The target is a nuclear transport factor 2 family protein from Pseudonocardiaceae, possibly just one domain of it. The site mixes aliphatic and aromatic side chains, supplied by both helices and strands, with polar and charged groups. A binder faces the problem of covering that nonpolar surface closely while leaving the polar groups a partner or access to water.

Target sequence: MQTSTEVAVEYLRRFASRDFAGALALTADDATYRSADGAEHGKEATAQLYGMLATLFTDLRVDVLGTTAEGARVAVEAVVEGSLTNGGHYRNSVHYLFVVDGGRITSTREYCDTKPAEAFFQAAQG

The starting binder is a helical miniprotein of 66 residues: SEEEDEELIEKLKELAKTNPIAKLFYDFYKKAGRKATIKFMKEFSDDPDDPEKAAKKFVRQALLMI

Predicted complex (target, then binder):
């Protein structure tokens, strides 16, 4: 039996391995995913966005610095790094809030500085 | 229509030759296939007839999902 914290950390471990289908398998069918800019997506849209991430990164690492949990809510502090296919490098400190119900993630919210993603996007535009 | 979808992919392919963001989206197409790519163009773009806008929104949004 996995705790809510173990489910959340396993999600991130699968995500870092670029096993996006495996990560999403830990989520409920109606799970919501909210990115740092406030956009919110369902599971199917998230799977497609992860498909794009698979083309953007040659490697991806998530270093979990700590977790805090209360009831169904699991907060995870992490550093995310990756090498981009265009030779660039992504690094960011990310706070994730997961809600876990019945052993499945029902909500994922990301809180981080959006400048690293924006910088890559601006550089990629040429 | 299948003809419209094929035209959108060909438009994306041509754009990818000179536009780095379109190239990233075209690389997605090569891995994910026509169906997934067309679905994204139509669902994520504010202008589904403009592959460059679709590519920009898709790539930008994907980078915010890390």
């Amino acid at each position: 039996m996995q705790t809510s914290t173990e489910v959340a950390v396993e999600y991130l471990r699968r995500f870092a391995s670029r096993d996006f289908a495996g990560a999403l398998a830990l989520t409920a069918d109606d799970a919501t995913y909210r990115s740092a800019d406030g956009a919110e997506h369902g599971k199917e849209a998230t799977a497609q966005l992860y498909g794009m991430l698979a083309t953007l990164f040659t490697d991806l690492r998530v270093d979990v610095l700590g977790t805090t949990a209360e009831g169904a809510r699991v907060a995870v502090e992490a550093v995310v790094e990756g090498s981009l296919t265009n030779g660039g490098h992504y690094r960011n400190s990310v706070h994730y809030l997961f809600v876990v119900d019945g052993g499945r993630i029902t909500s994922t919210r990301e809180y981080c500085d959006t400048k690293p993603a924006e910088a890559f996007f601006q550089a990629a535009q040429g | 229509s299948e003809e419209e979808d094929e035209e959108l992919i060909e438009k994306l392919k041509e754009l990818a030759k000179t536009n780095p963001i379109a190239k990233l989206f075209y690389d997605f197409y090569k891995k994910a296939g026509r169906k997934a790519t067309i679905k994204f163009m139509k669902e994520f773009s504010d202008d589904p007839d403009d592959p460059e806008k679709a590519a920009k929104k898709f790539v930008r949004q994907a980078l915010l999902m890390i």

All structures and effects described here are computed predictions, plausible but untested by experiment. Each variant is built on, and compared with, the reference: the best design up to that point.

## Variant 1: helix 2

With P20R, I21M and F28L on the binder, predicted affinity about matches the reference. M21 meets the target's F121, A124 and Q125 as isoleucine does, and L28 takes over the ring's place against target G51 and M52. R20, like the proline, only grazes the target. These nonpolar exchanges seem to preserve enough coverage, although a few neighboring contacts lapse. The starting design remains the reference.

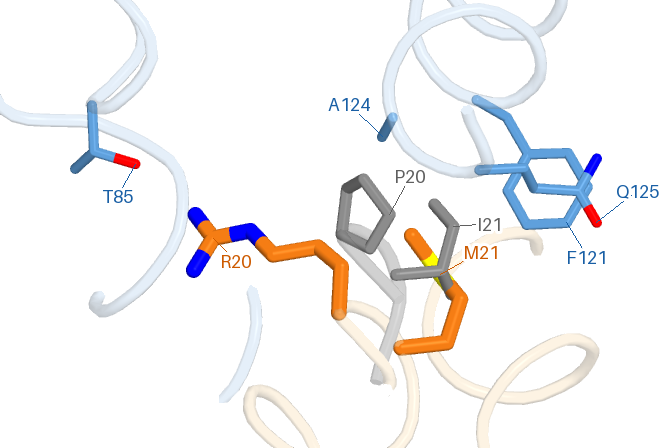
Binder swaps I21M and P20R beside target F121, A124 and Q125, with old side chains gray, new ones orange and target residues blue. Only one of the repeated predictions is pictured each time, with dashes for its possible hydrogen bonds; some don't hold up in repeat predictions, and the text doesn't count them.

## Variant 2: positions 24, 59 and 64

Our model suggests that L24F, V59M and L64I hinder recognition of the target. F24 keeps leucine's contact with target L56. The longer M59 leaves target M52 and reaches F121 and A124, while I64, branched nearer the backbone, holds target D37 but loses T114. Poorer fit along binder helix 4 is a plausible cause, and the swaps are dropped.

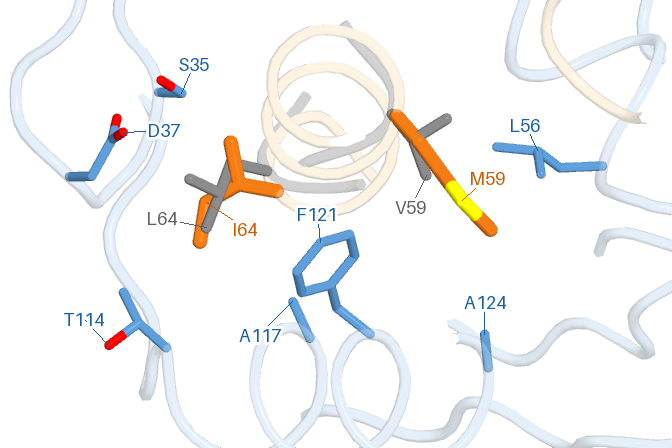
Binder L64I and V59M with target D37, L56, T114 and F121.

## Variant 3: helix 2 and the C-terminus

The P20E, L24F, I66V variant is predicted to engage the target more strongly than the reference does. Where proline makes only glancing contact, E20 hydrogen-bonds to target N86. The ring of F24 spans target L56 and F120, adding an aromatic partner. V66, a carbon smaller than isoleucine, gives up target F15 but stays among L53, F57, V80 and Y90, keeping the backbone hydrogen bond to Y96. No swap can be credited alone; all three enter the new reference.

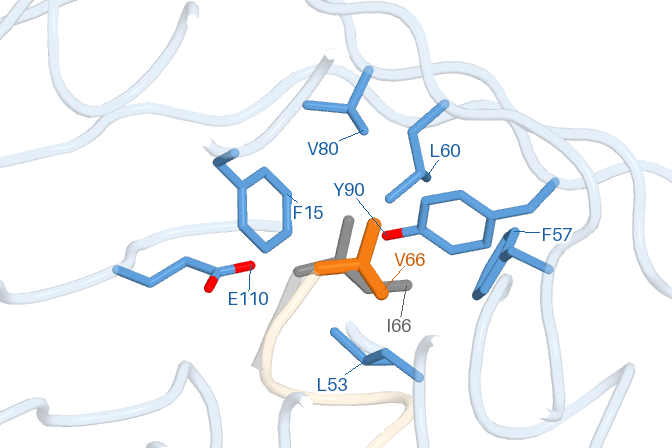
Binder I66V among target F15, L53, F57, V80 and Y90.

## Variant 4: positions 32 and 40

It would seem that A32Q and F40V leave predicted affinity higher. Q32 brushes target G51, where alanine has no lasting contact. V40 keeps target Q48 but no longer reaches L49, and a few contacts elsewhere fade. The contacts do not explain the gain, though shedding a bulky ring may let the helices settle better. This variant becomes the reference.

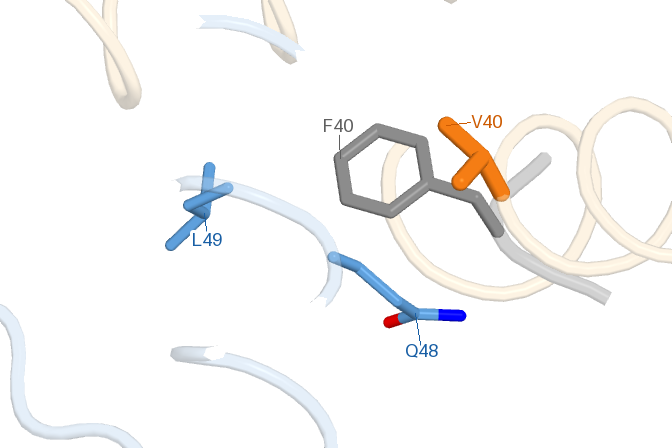
Binder F40V beside target Q48 and L49.

## Variant 5: positions 25, 43 and 56

With F25M, E43K and K56E on the binder, predicted affinity stays about level. Position 25 skims target M52 with either side chain. K43 gains a hydrogen bond to target Q48, and E56 trades lysine's contact with target F121 for one to Q125. Binder R60, however, loses its salt bridge to target D37. Such hydrogen bonds may repay little more than the water they displace. The reference stands.

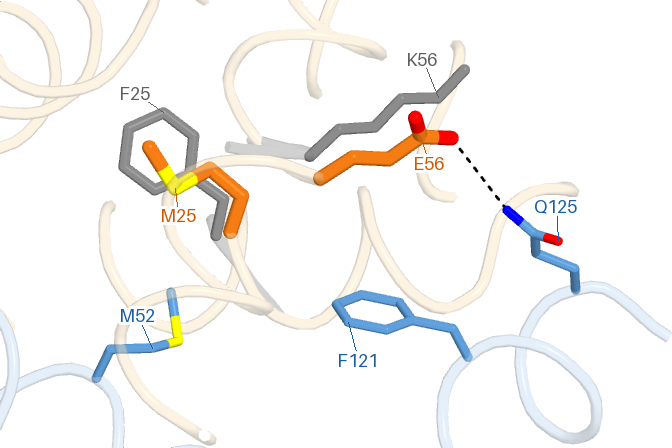
Binder K56E and F25M with target M52, F121 and Q125.

## Variant 6: helix 4

Our model suggests that K56E and V59L weaken recognition. E56 again exchanges target F121 for a hydrogen bond to Q125. L59 keeps valine's partners, target M52 and L56, and adds F120 and F121, while binder R60 loses its bridge to target D37. Since K56E is tolerated in variant 5, suspicion falls on the larger leucine or on the pairing. Neither swap is kept.

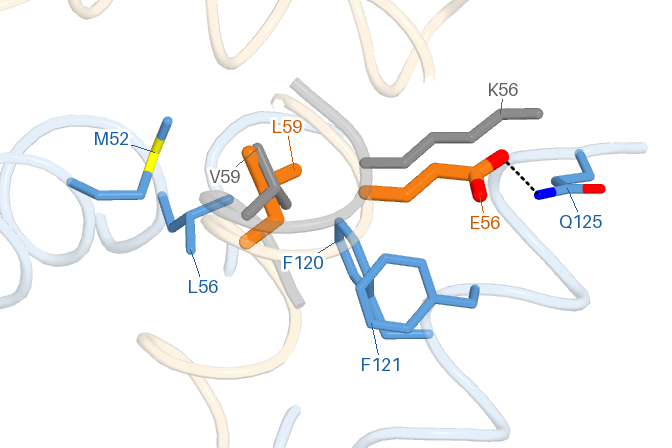
Binder V59L and K56E with target M52, L56, F120, F121 and Q125.

## Variant 7: positions 20, 28 and 56

The E20F, F28M, K56M variant is predicted to engage the target far less strongly. F20 cannot form glutamate's hydrogen bond to target N86 and lies against L56 instead. M28 leaves target G51 and M52 and merely grazes Q48. Binder I21 loses target F121, A124 and Q125, which binder M56 now touches. Helix 2 appears displaced, perhaps as the new ring seeks nonpolar surface. The variant is set aside.

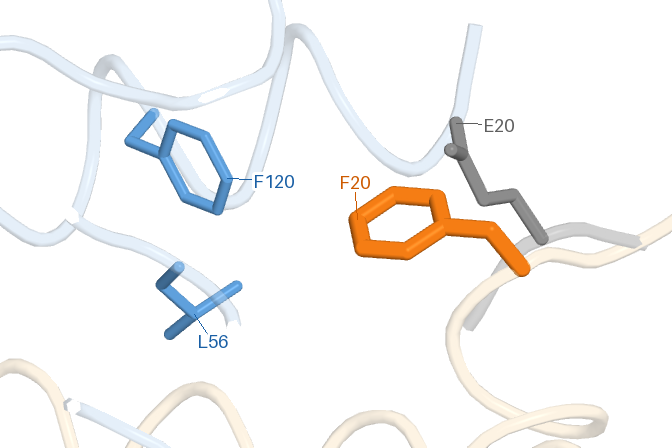
Binder E20F near target L56 and F120, with the old binder laid onto the new pose.

## Variant 8: positions 59 and 65

It would seem that V59Q and M65Y leave predicted affinity much lower. Q59 keeps target M52 but loses L56, bringing an amide into nonpolar surroundings. Y65 hydrogen-bonds to target H41 and the Y33 backbone and lies along R34 and S35, but abandons methionine's contacts with T46 and Y50. Either desolvating the amide or accommodating the rigid ring could be costly. The reference is unchanged.

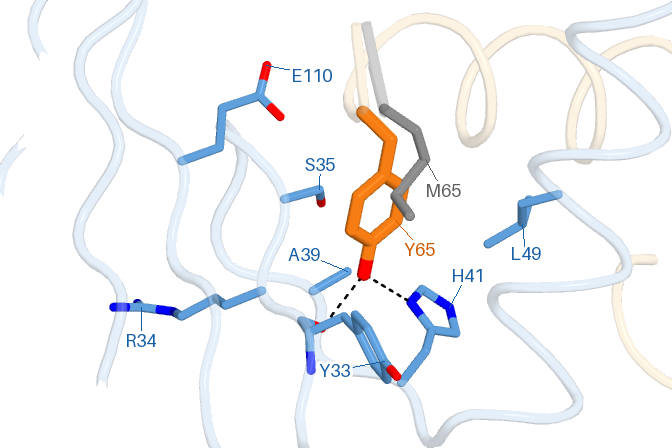
Binder M65Y with target Y33, R34, S35, H41 and L49.

## Variant 9: positions 20 and 63

With E20L and L63G on the binder, predicted affinity falls sharply. No reliable pose emerges, so only the old contacts can guide interpretation. E20L removes the hydrogen-bonding partner of target N86. L63G deletes a side chain nestled among target L56, F57, F120 and F121, probably leaving a cavity, and glycine also destabilizes helices. Both swaps are discarded.

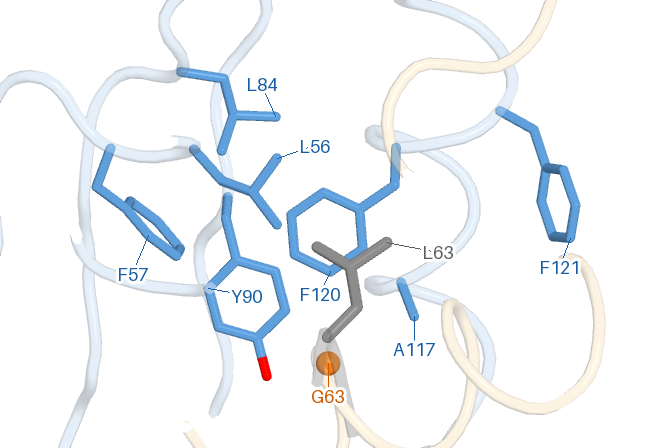
Binder L63G with target L56, F57, F120 and F121.

## Variant 10: positions 44 and 59

Our model suggests that F44Y and V59L have little effect on recognition. Phenylalanine rests on target L49, whereas Y44 only brushes L49 and H41. L59 adds target F121 to M52 and L56, while binder L63 trades target F57 for A117. Leucine can evidently be accommodated at 59 in some settings, though its extra reach brings no net gain here. The reference stays.

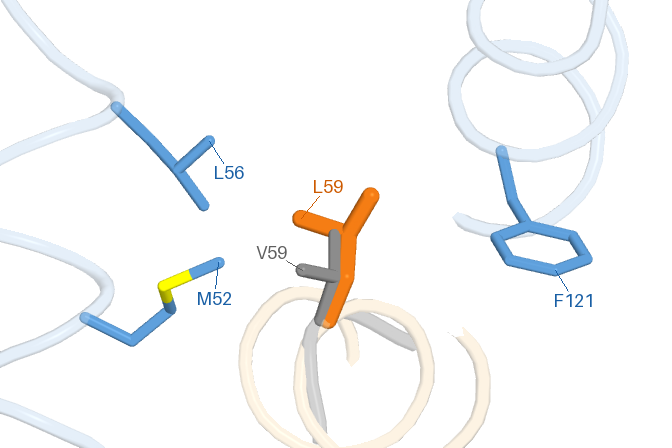
Binder V59L with target M52, L56 and F121.

## Variant 11: positions 24 and 66

The F24V, V66I variant is predicted to bind less strongly than the reference. V24 touches target M52 and L56 but loses the ring's contacts with N86 and F120. I66 reaches target F15 and V80 and adds a backbone hydrogen bond to E110, yet binder L63 loses target F121. The larger terminal residue may shift helix 4, or valine may cover too little at 24. F24 and V66 are retained.

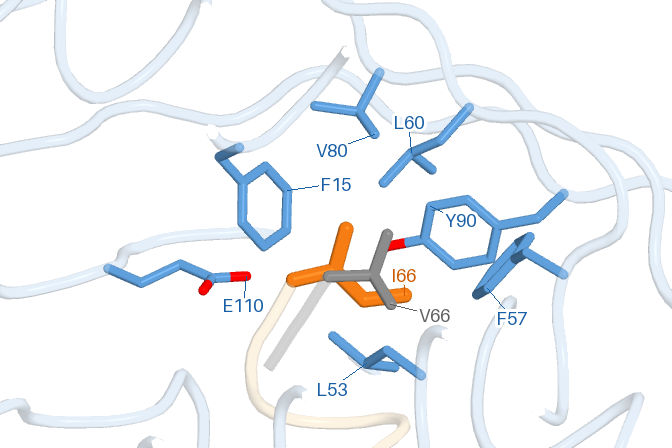
Binder V66I among target F15, L53, F57, V80, Y90 and E110.

## Variant 12: positions 20, 39 and 62

It would seem that E20A, K39L and A62I leave predicted affinity far lower. The complex cannot be placed with confidence. E20A removes the group that bonds to target N86, and K39L the charge that pairs with target E44. A62I puts a branched side chain where a methyl group already meets target M52 and L53, so crowding is a likely contributor. None is carried forward.

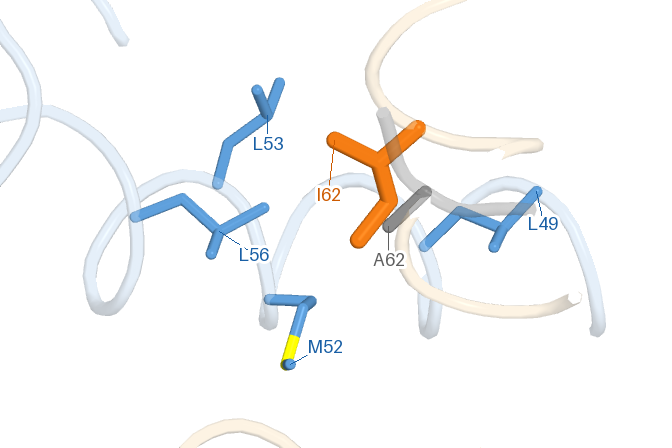
Binder A62I with target L49, M52, L53 and L56.

## Variant 13: positions 21 and 59

With I21T and V59L on the binder, predicted affinity decreases. T21 hydrogen-bonds to the backbone of target A124 but gives up isoleucine's packing against F121, A124 and Q125. L59 adds target F121, as in the neutral variant 10. That comparison suggests the polar bond is a poor substitute for nonpolar coverage at 21, although leucine may share the blame. The reference holds.

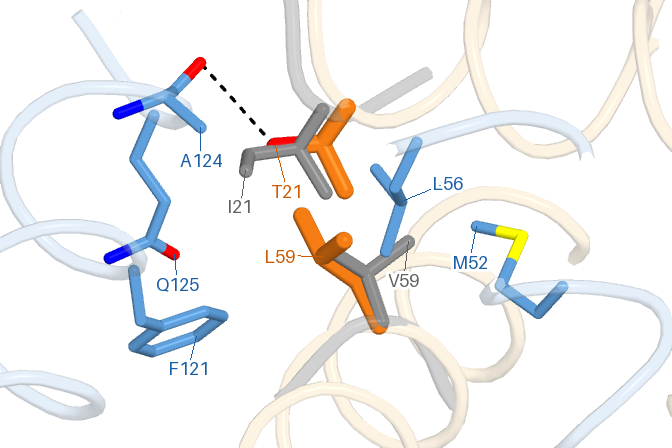
Binder V59L and I21T with target M52, L56, F121, A124 and Q125.

## Variant 14: positions 58, 59 and 64

Our model suggests that F58W, V59S and L64P severely hinder recognition. There is no dependable pose to inspect. Tryptophan enlarges a ring that lies against target Q48, L49 and M52, and serine removes nonpolar cover from target M52 and L56. Proline replaces the leucine touching target D37 and T114 and, lacking a backbone NH, may distort helix 4. All three are dropped.

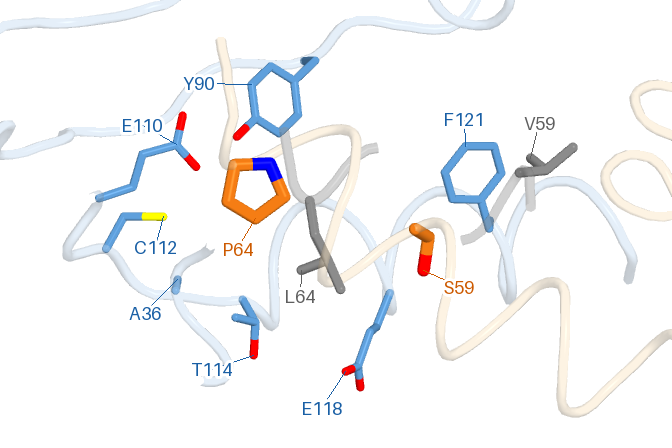
Binder L64P and V59S with target A36, T114, E118 and F121.

## Variant 15: positions 40, 62 and 64

The V40I, A62L, L64F variant is predicted to engage the target much more weakly. I40 moves from target Q48 to M52, and L62 adds target L56 to alanine's partners. F64 gains target C112 and a backbone hydrogen bond to A36. Meanwhile helix 2 loses contacts with target G51, N86 and Q125. The added bulk may wedge the binder out of position, echoing the enlargement of A62 in variant 12. The reference is kept.

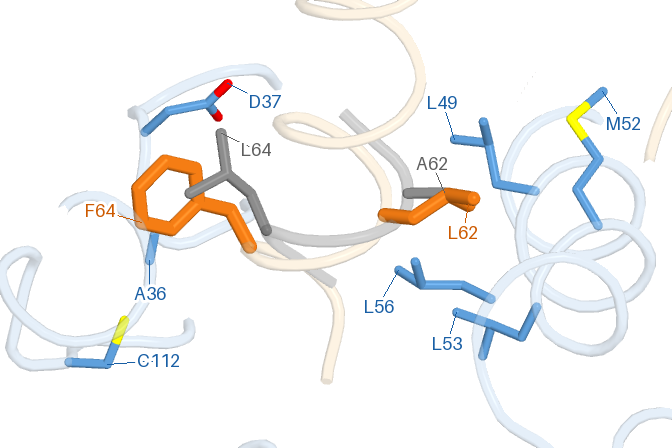
Binder L64F and A62L with target A36, D37, M52, L53, L56 and C112.

## Variant 16: positions 20 and 61

It would seem that E20Q and Q61M leave predicted affinity about where it was. Q20 keeps target A124 but loses the hydrogen bond to N86. M61 forfeits glutamine's bonds to target S35 and H41 and only skims H41 and L49. These polar links appear dispensable, so loss of the N86 bond alone is unlikely to explain variants 7, 9 and 12. The reference does not change.

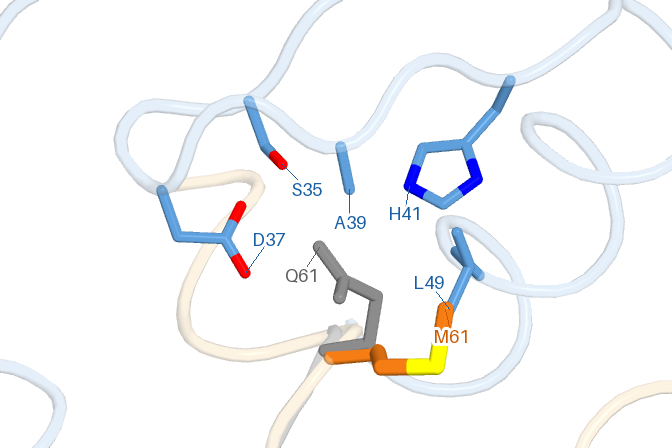
Binder Q61M with target S35, H41 and L49.

## Variant 17: positions 24 and 58

With F24L and F58Q on the binder, predicted affinity is roughly matched. L24 holds target L56 but loses N86 and F120, and binder E20 also parts from target N86. Q58 gives up target L49, keeps M52 and hydrogen-bonds to the Q48 backbone. Neither ring seems essential. With variants 11 and 16, this hints that I66V matters to the gain in variant 3, without isolating it. The swaps are not adopted.

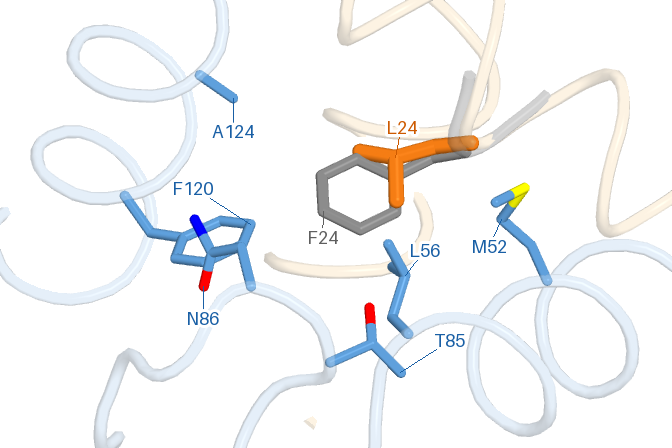
Binder F24L with target L56, N86 and F120.

## Variant 18: positions 61, 64 and 65

Our model suggests that Q61N, L64M and M65E scarcely alter recognition. The shorter N61 loses the hydrogen bonds to target S35 and H41. M64 keeps target D37 and T114 and adds a backbone bond to A36. E65 gives up much of methionine's packing and bonds to target S35, but sits near the like charge of E110. Binder V66 switches its backbone bond from target Y96 to Y90. Gains and losses may cancel, and the reference stands.

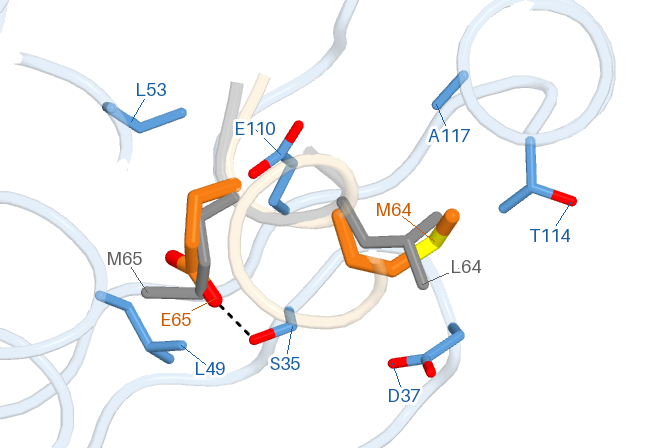
Binder M65E and L64M with target S35, D37, L49, E110 and T114.

## What the site asks of a binder

The best design is variant 4, carrying P20E, L24F, A32Q, F40V and I66V. Its interface is modelled with confidence, and it is predicted to bind far better than the start.

Final sequence: SEEEDEELIEKLKELAKTNEIAKFFYDFYKKQGRKATIKVMKEFSDDPDDPEKAAKKFVRQALLMV

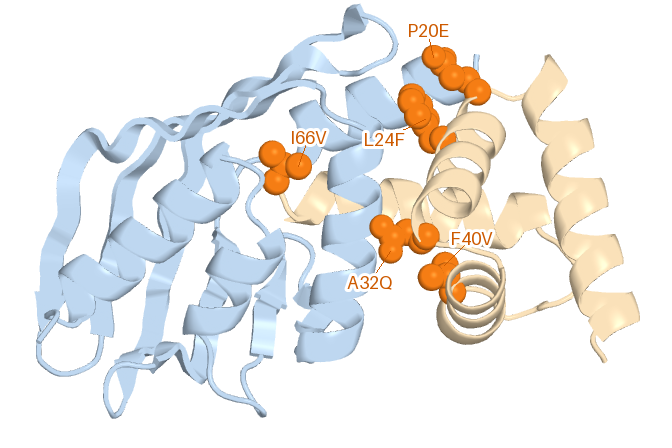
The final complex, with the target pale blue, the binder pale orange and side chains that differ from the start as orange spheres.

The predictions favor a closely fitted nonpolar core on binder helix 4 and the C-terminus, although grouped swaps make each preference an inference. Binder V59 and A62 cover target M52, L53 and L56 with small side chains; L63 fills the space among target L56, F57, F120 and F121; and V66 sits against target L53, F57 and Y90. On the flanks, the favored choices are a sizeable nonpolar residue at binder 21, phenylalanine or leucine at 24, valine at 40, and leucine or methionine at 64.

Binder positions 58, 61 and 65 accept some polar and nonpolar alternatives, and 20 takes glutamate or glutamine. The salt bridges from binder K39 to target E44 and from binder R60 to target E118 are sensible to keep, though their worth is not isolated.

The predictions disfavor variants that enlarge binder A62, make 21 or 59 polar, put nonpolar residues in place of E20, add rings at 64 or 65, or bring glycine or proline into helix 4. Here, fit appears to matter more than added bulk or extra hydrogen bonds.